# Designing a helical minibinder against MutS

A surface that mixes charged and greasy side chains poses a chemical problem: a binder must cover the nonpolar patches without stranding polar groups away from water. This site on the DNA mismatch repair protein MutS from Oscillospiraceae offered such a mixture, spread over a helix and nearby strands and loops.

The target sequence, possibly a single domain: MKITRKSSSTLSVDIHGMREREAKFRLESLIENGSADITRLEIIHGFNGGTVLQSLVRSGLEAKRIKEIRPGDNSGQTIIILKQGEK

The starting binder, 91 residues in three helices: DDEDMKKFQELFEYLEENGQDDREQARLFIELIEIKIRELKRRLREAKKALKKVAGDDKEAKKLKKKIKNYEDRIKRNKRFLRDYKALLAQ

The predicted pose of the binder on its target:
């Protein structure tokens, strides 16, 4: 899992090639415990190697902080909008 | 506080640059969740102490009770994360 800060409120998170169960736990922990100021995650999961990670990110995440999930710029990316985090 | 959350993200980024071993990444994730639980427990103790000192100011007491509930809920959720993640890794 590679994390890159894009702005004060946005992280890019690359999960391609990860096992689904590991990606699920790591993403849910990041969402729950990450910086309160982060309100946007740009998840890079891929598409051509299969849709398992795409399906996980788009419908399989369980975190109360998730406000909205949108398709990204391409089939290998998904955007997660978060509620403002609690301190 | 905000400093622990910043440390969480920095350790995560360090892990992606330097960690290719799944066991090492898993160990660091467990450590980060444990650090968060300890910080939340400290905040909970401080909020409970503060609540005792302002028992007569209904507005401030209400704010503190809300914080206490929030910290308790987050501790419970993170303990569940830690338990479930450790069980996954033991498979």

All structures and binding outcomes here were computed, and none was measured. Each mutant was built from, and compared with, the best design so far, called the template.

## Phenylalanine 81 to glutamate

The binder's Phe81, in helix 3, lay against target Glu28 and Glu32. According to the model, glutamate likely diminished binding greatly, and the mutation was dropped. No reliable pose emerged. Replacing a broad nonpolar ring with a carboxylate beside other acids probably both cost packing and added repulsion.

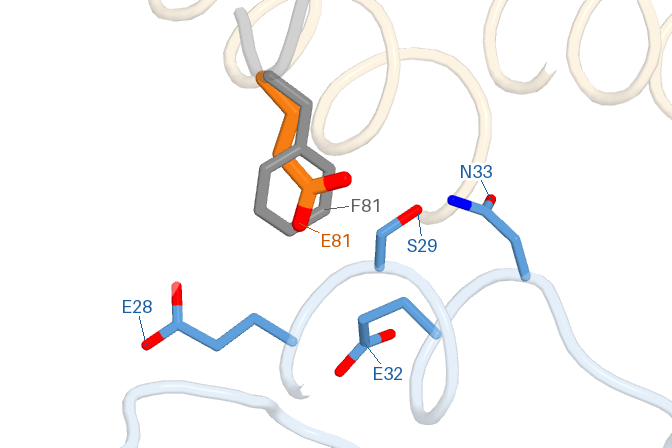
Phenylalanine 81 to glutamate near target Glu28, Ser29, Glu32 and Asn33, with the old side chain gray, the new one orange and target residues blue. Dashes in these pictures mark polar contacts in a single prediction; the description keeps to bonds found in a majority of the models.

## Leucine 89 to isoleucine

Near the end of helix 3, the binder's Leu89 grazed target Glu22. With isoleucine in place, predicted binding was about the same, and the template stood. Ile89 made no lasting contact, suggesting that the original touch mattered little.

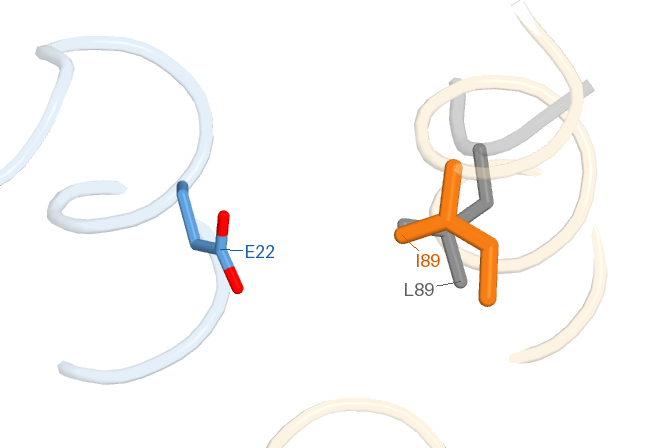
Leucine 89 to isoleucine, with target Glu22.

## Tyrosine 85 to tryptophan

The binder's Tyr85, in helix 3, hydrogen-bonded to target Glu22 and rested against both it and Phe25. The predicted effect of tryptophan was strongly favorable, and this mutant became the template.

Trp85 covered target Phe25, Arg26 and Ser29 and hydrogen-bonded to Ser29. The larger indole probably suited this stretch of helix by combining a wide face with an NH donor. The pose also shifted: binder Glu16 gained a salt bridge to target Arg5 and packing against Leu11, while some contacts elsewhere lapsed, including binder Leu88 with target Arg21. The benefit may therefore have extended beyond the ring itself.

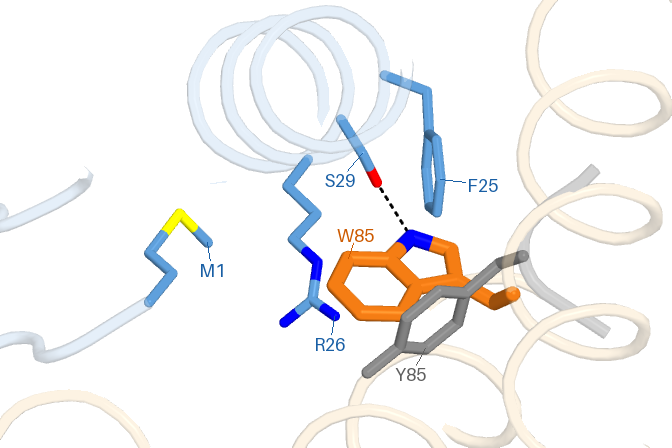
Tyrosine 85 to tryptophan, with the old binder laid onto the new pose, beside target Met1, Phe25, Arg26 and Ser29.

## Asparagine 18 to glycine

The binder's Asn18, in the loop after helix 1, had no steady partner on the target. The model indicated that glycine likely enhanced binding, so it was carried forward. Gly18 only brushed target Ile3, but nearby binder Glu16 gained hydrogen bonds to the side chain and backbone of target Ser35. Glycine permits unusual backbone angles, which may have helped helix 1 settle.

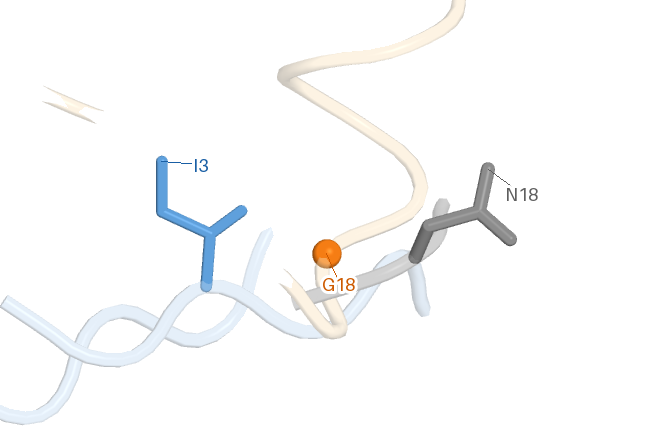
Asparagine 18 to glycine, with target Ile3.

## Glutamate 13 to arginine

The binder's Glu13, in helix 1, made no consistent contact with the target. Carrying arginine, the binder was expected to bind about equally well, and the template was retained. Arg13 found no partner either, which probably explained why reversing the charge mattered so little.

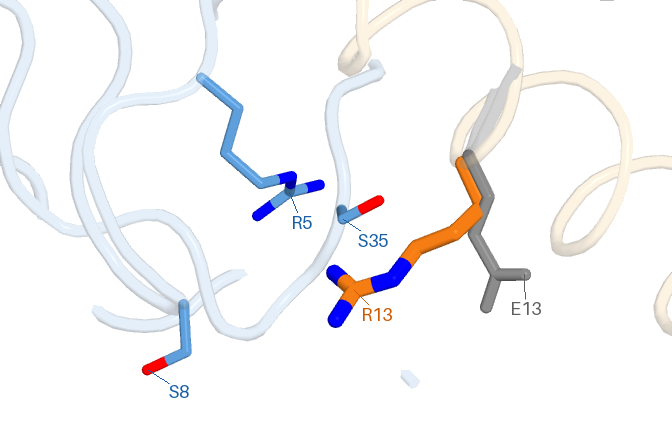
Glutamate 13 to arginine, with target Arg5, Ser8 and Ser35.

## Phenylalanine 29 to histidine and phenylalanine 81 to threonine

In helix 2, the binder's Phe29 pressed against target Met1, Ser29 and Leu30, while binder Phe81 now covered target Glu28, Ser29 and Glu32. Together the mutations were computed to be highly unfavorable, and both were discarded. The model could not place the mutant confidently. Smaller, more polar side chains presumably stripped packing from the target helix, though the loss could not be assigned to either mutation alone.

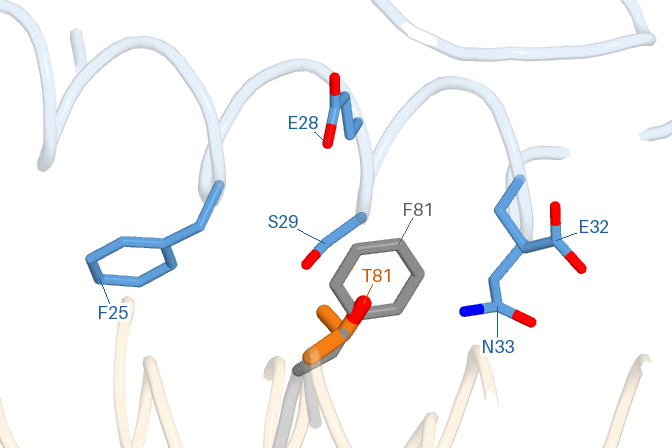
Phenylalanine 81 to threonine, with the mutant laid onto the earlier design's pose, beside target Phe25, Glu28, Ser29, Glu32 and Asn33.

## Asparagine 70 to aspartate

The binder's Asn70, in helix 3, had lost its hydrogen bond to target Glu86 when the pose shifted. By the model's account, aspartate likely had no effect on binding, and it was not kept. Asp70 merely skimmed target Lys64, apparently too loosely for the opposite charges to help.

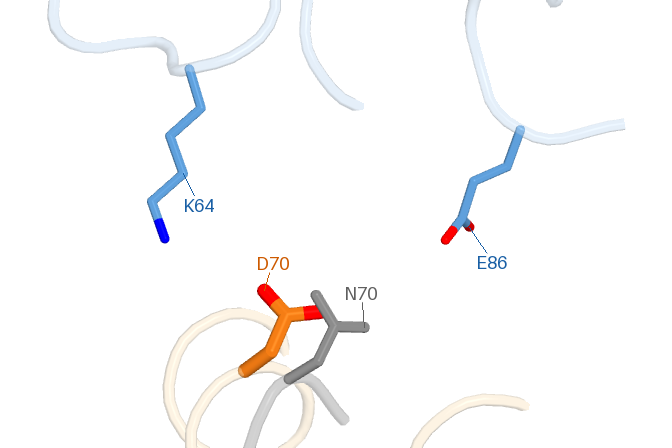
Asparagine 70 to aspartate, with target Lys64 and Glu86.

## Glutamate 17 to glutamine

In helix 1, the binder's Glu17 leaned on target Arg5. With glutamine there, modelled binding hardly differed, leaving the template unchanged. Gln17 lightly touched target Ile3 and Arg5. The charge seemed dispensable, perhaps because binder Glu16 already paired with that arginine.

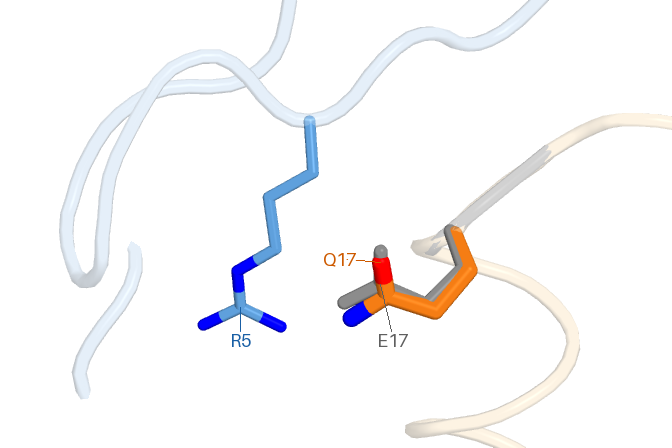
Glutamate 17 to glutamine, with target Arg5.

## Aspartate 84 to leucine

The binder's Asp84, in helix 3, sat against target Phe25. The predicted effect of leucine was neutral, so aspartate stayed. Leu84 met the same ring. A nonpolar neighbor would ordinarily suit phenylalanine, and the contacts did not explain the lack of gain.

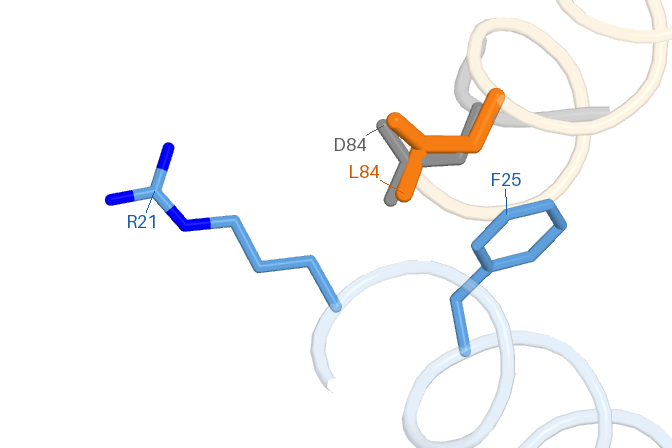
Aspartate 84 to leucine, with target Arg21 and Phe25.

## Arginine 43 to lysine

From helix 2, the binder's Arg43 hydrogen-bonded to the backbone of target Lys87. The model suggested that lysine left binding much as it was, and the template remained. Lys43 lost that bond and only grazed target Glu86. A bond to the probably mobile tail of the target may have been worth little.

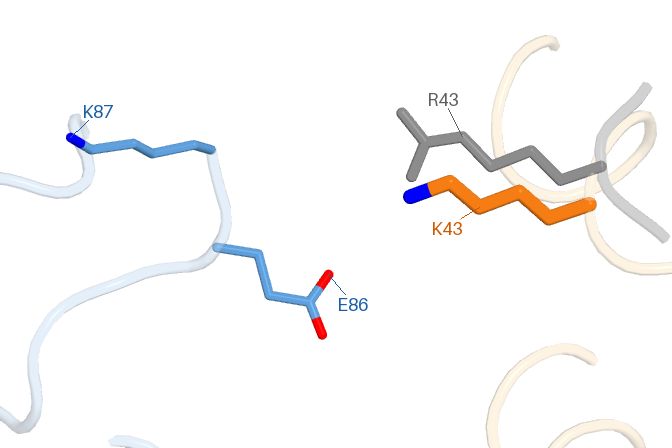
Arginine 43 to lysine, with target Glu86 and Lys87.

## Lysine 36 to arginine

The binder's Lys36, also in helix 2, just reached target Asn33 and Lys87. With arginine in place, predicted binding was similar, and the mutation was set aside. Arg36 did hydrogen-bond to target Asn33, but such a bond replaces one to water, so the net gain can be negligible.

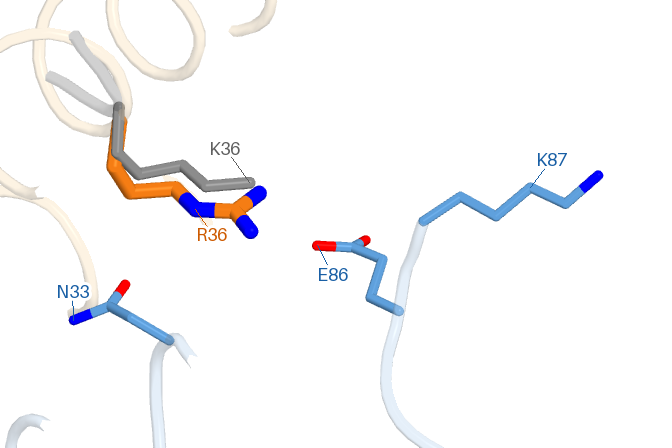
Lysine 36 to arginine, with target Asn33, Glu86 and Lys87.

## Phenylalanine 12 to methionine and aspartate 22 to glutamate

In helix 1, the binder's Phe12 lay over target Asn33 and Gly34; in helix 2, binder Asp22 formed a salt bridge with target Arg26. The pair of mutations was computed to be favorable, and the mutant became the template.

Met12 retained the ring's partners. Binder Glu22 preserved the salt bridge and added a hydrogen bond to the backbone of target Met1. Elsewhere, binder Leu32 came against target Asn33, while binder Gln25 lost its bond to target Arg26. Methionine's flexibility and glutamate's longer reach were both plausible causes, but neither was tested alone.

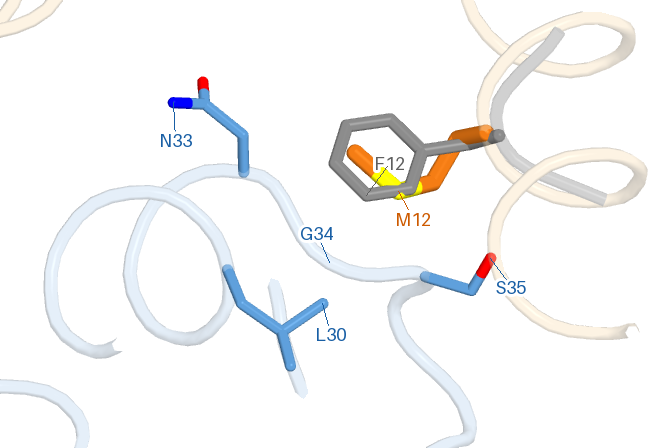
Phenylalanine 12 to methionine, with target Leu30, Asn33, Gly34 and Ser35.

## Aspartate 84 to leucine, revisited

In the updated template, the binder's Asp84 still adjoined target Phe25. The model again indicated that leucine likely made no difference to binding, and it was not adopted. Leu84 contacted the ring as before, while binder Glu22 came near the like-charged target Glu22. Added hydrophobicity apparently offered little here.

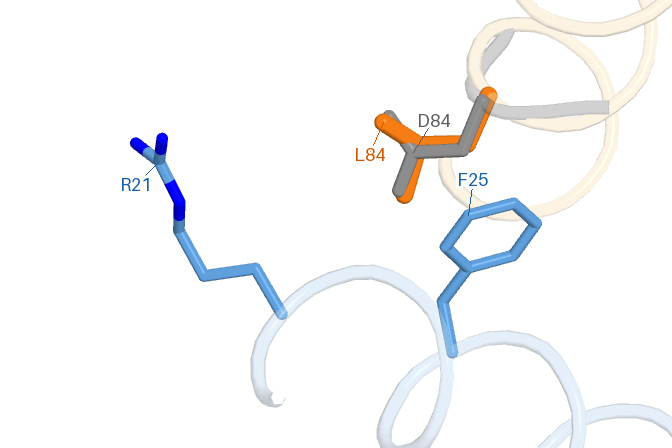
Aspartate 84 to leucine in the updated template, with target Arg21 and Phe25.

## Phenylalanine 8 to tyrosine

The binder's Phe8, in helix 1, rested on target Asn33. With tyrosine, the binder was expected to bind about as well, so the template held. Tyr8 hydrogen-bonded to the backbone of that asparagine, while binder Leu32 lost contact with it. The polar gain may simply have balanced the lost packing.

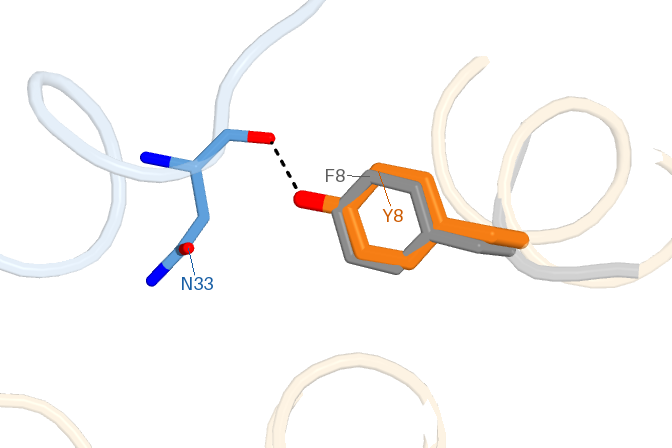
Phenylalanine 8 to tyrosine, with target Asn33.

## Phenylalanine 8 to leucine

The same binder ring, lying on target Asn33, was next exchanged for leucine. The computed effect was neutral, and phenylalanine stayed. Leu8 had no steady contact, and binder Met12 also let go of target Asn33. Taken with the tyrosine mutant, this suggested that position 8 contributed little.

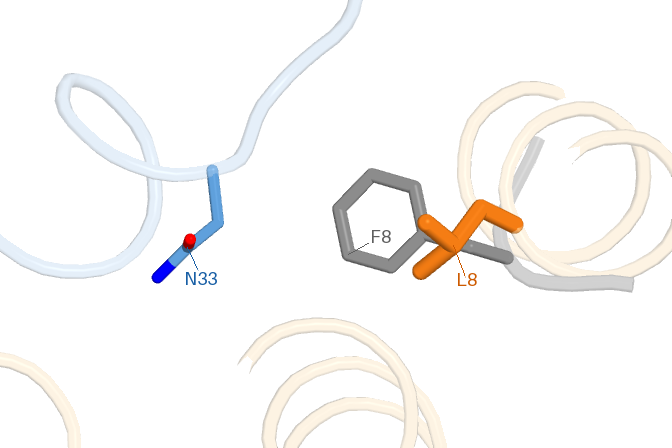
Phenylalanine 8 to leucine, with target Asn33.

## Lysine 36 to arginine and aspartate 84 to glutamate

The binder's Lys36 brushed target Asn33, and binder Asp84 bordered target Phe25. According to the model, the two mutations together likely left binding unchanged, and neither was kept. Arg36 again bonded to target Asn33 and Glu84 stayed against target Phe25, although binder Leu88 left that ring. Both positions appeared tolerant.

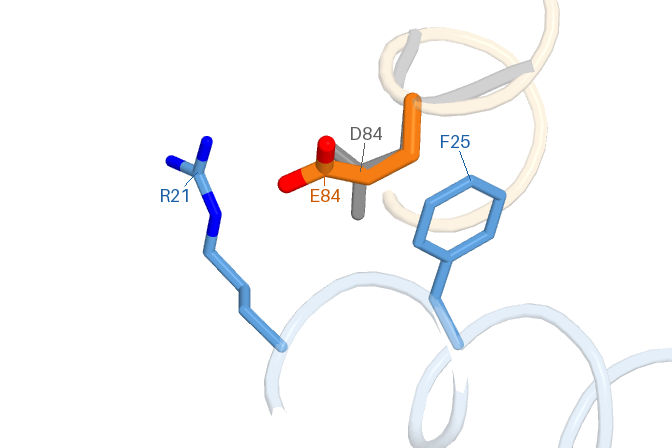
Aspartate 84 to glutamate, with target Arg21 and Phe25.

## Methionine 12 to tyrosine and phenylalanine 81 to lysine

The binder's Met12 covered target Asn33 and Gly34, and binder Phe81 spanned target Glu28, Ser29 and Glu32. With both mutations in place, predicted binding was far worse, and the template was retained.

Lys81 formed a salt bridge with target Glu28 but lost the ring's packing. Tyr12 lay against target Leu30, Gly34 and Ser35, and binder Glu16 lost its hydrogen bonds to Ser35. Either mutation could have been responsible. Still, every mutant lacking Phe81 fared badly, hinting that a broad nonpolar face mattered more there than complementary charge.

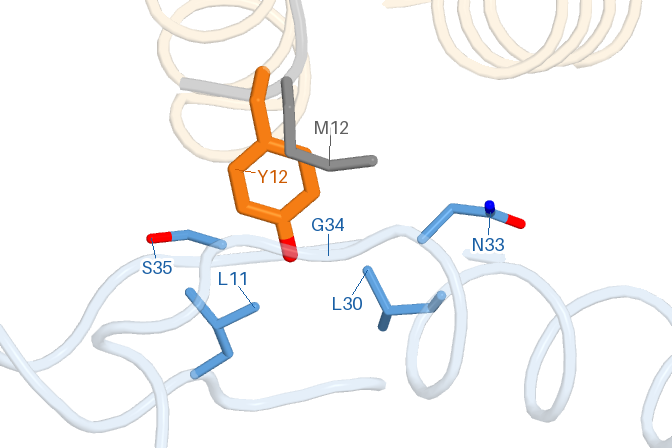
Methionine 12 to tyrosine, with target Leu11, Leu30, Asn33, Gly34 and Ser35.

## Isoleucine 33 to glycine

In helix 2, the binder's Ile33 made glancing contact with target Ser29 and Asn33. The predicted effect of glycine was neutral, and isoleucine stayed. Gly33 had no steady partner, and polar contacts around target Glu86 and Lys87 rearranged. The side chain seemed peripheral, although glycine generally destabilizes helices.

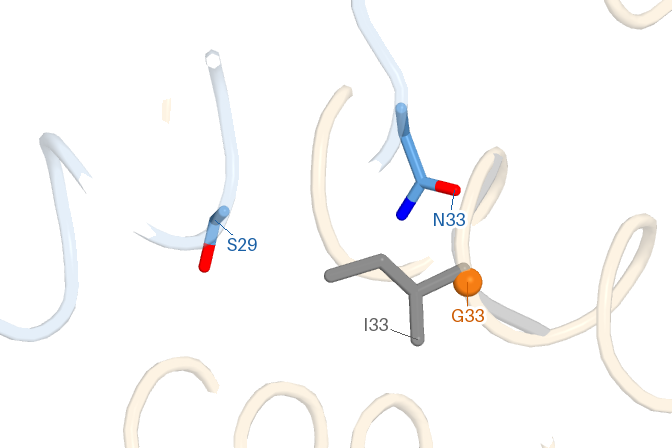
Isoleucine 33 to glycine, with target Ser29 and Asn33.

## The resulting design

The best design carried tyrosine 85 to tryptophan, asparagine 18 to glycine, phenylalanine 12 to methionine and aspartate 22 to glutamate. It was predicted to bind far better than the starting binder, with a confidently modelled interface.

Its sequence: DDEDMKKFQELMEYLEEGGQDEREQARLFIELIEIKIRELKRRLREAKKALKKVAGDDKEAKKLKKKIKNYEDRIKRNKRFLRDWKALLAQ

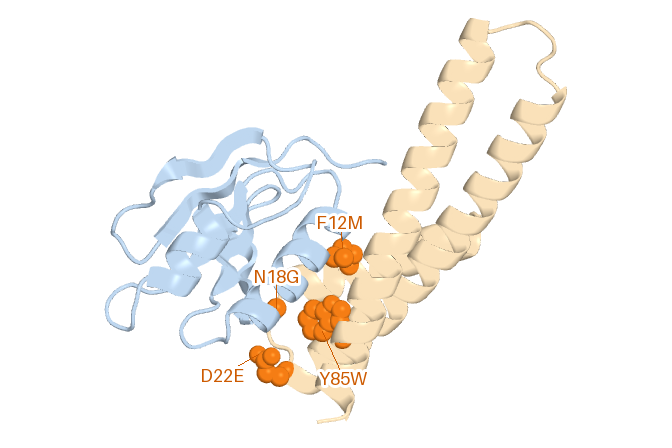
The whole final complex, with the target pale blue, the binder pale orange and side chains that differ from the start as orange spheres.

## What this target wants from a binder

The predictions favored large aromatic side chains along the target helix from Phe25 to Glu32. Binder Trp85 supplied both breadth and a hydrogen bond to target Ser29, and binder Phe81 covered target Glu28 through Glu32. Binder Phe29 completed this cluster against target Met1 and Leu30, though it was never changed alone.

Around that core, the predictions favored glycine at binder position 18 and methionine at 12 together with glutamate at 22, which paired with target Arg26. Binder Glu16 engaged target Arg5 and Ser35, and binder Arg77 and Asn78 engaged target Glu32, but their importance went untested.

The changes to avoid, by these predictions, were those that replaced the central rings with smaller polar or charged residues, especially at binder position 81. The substitutions tried at binder positions 8, 13, 17, 33, 36, 43, 70, 84 and 89 made little computed difference, even when they added a hydrogen bond.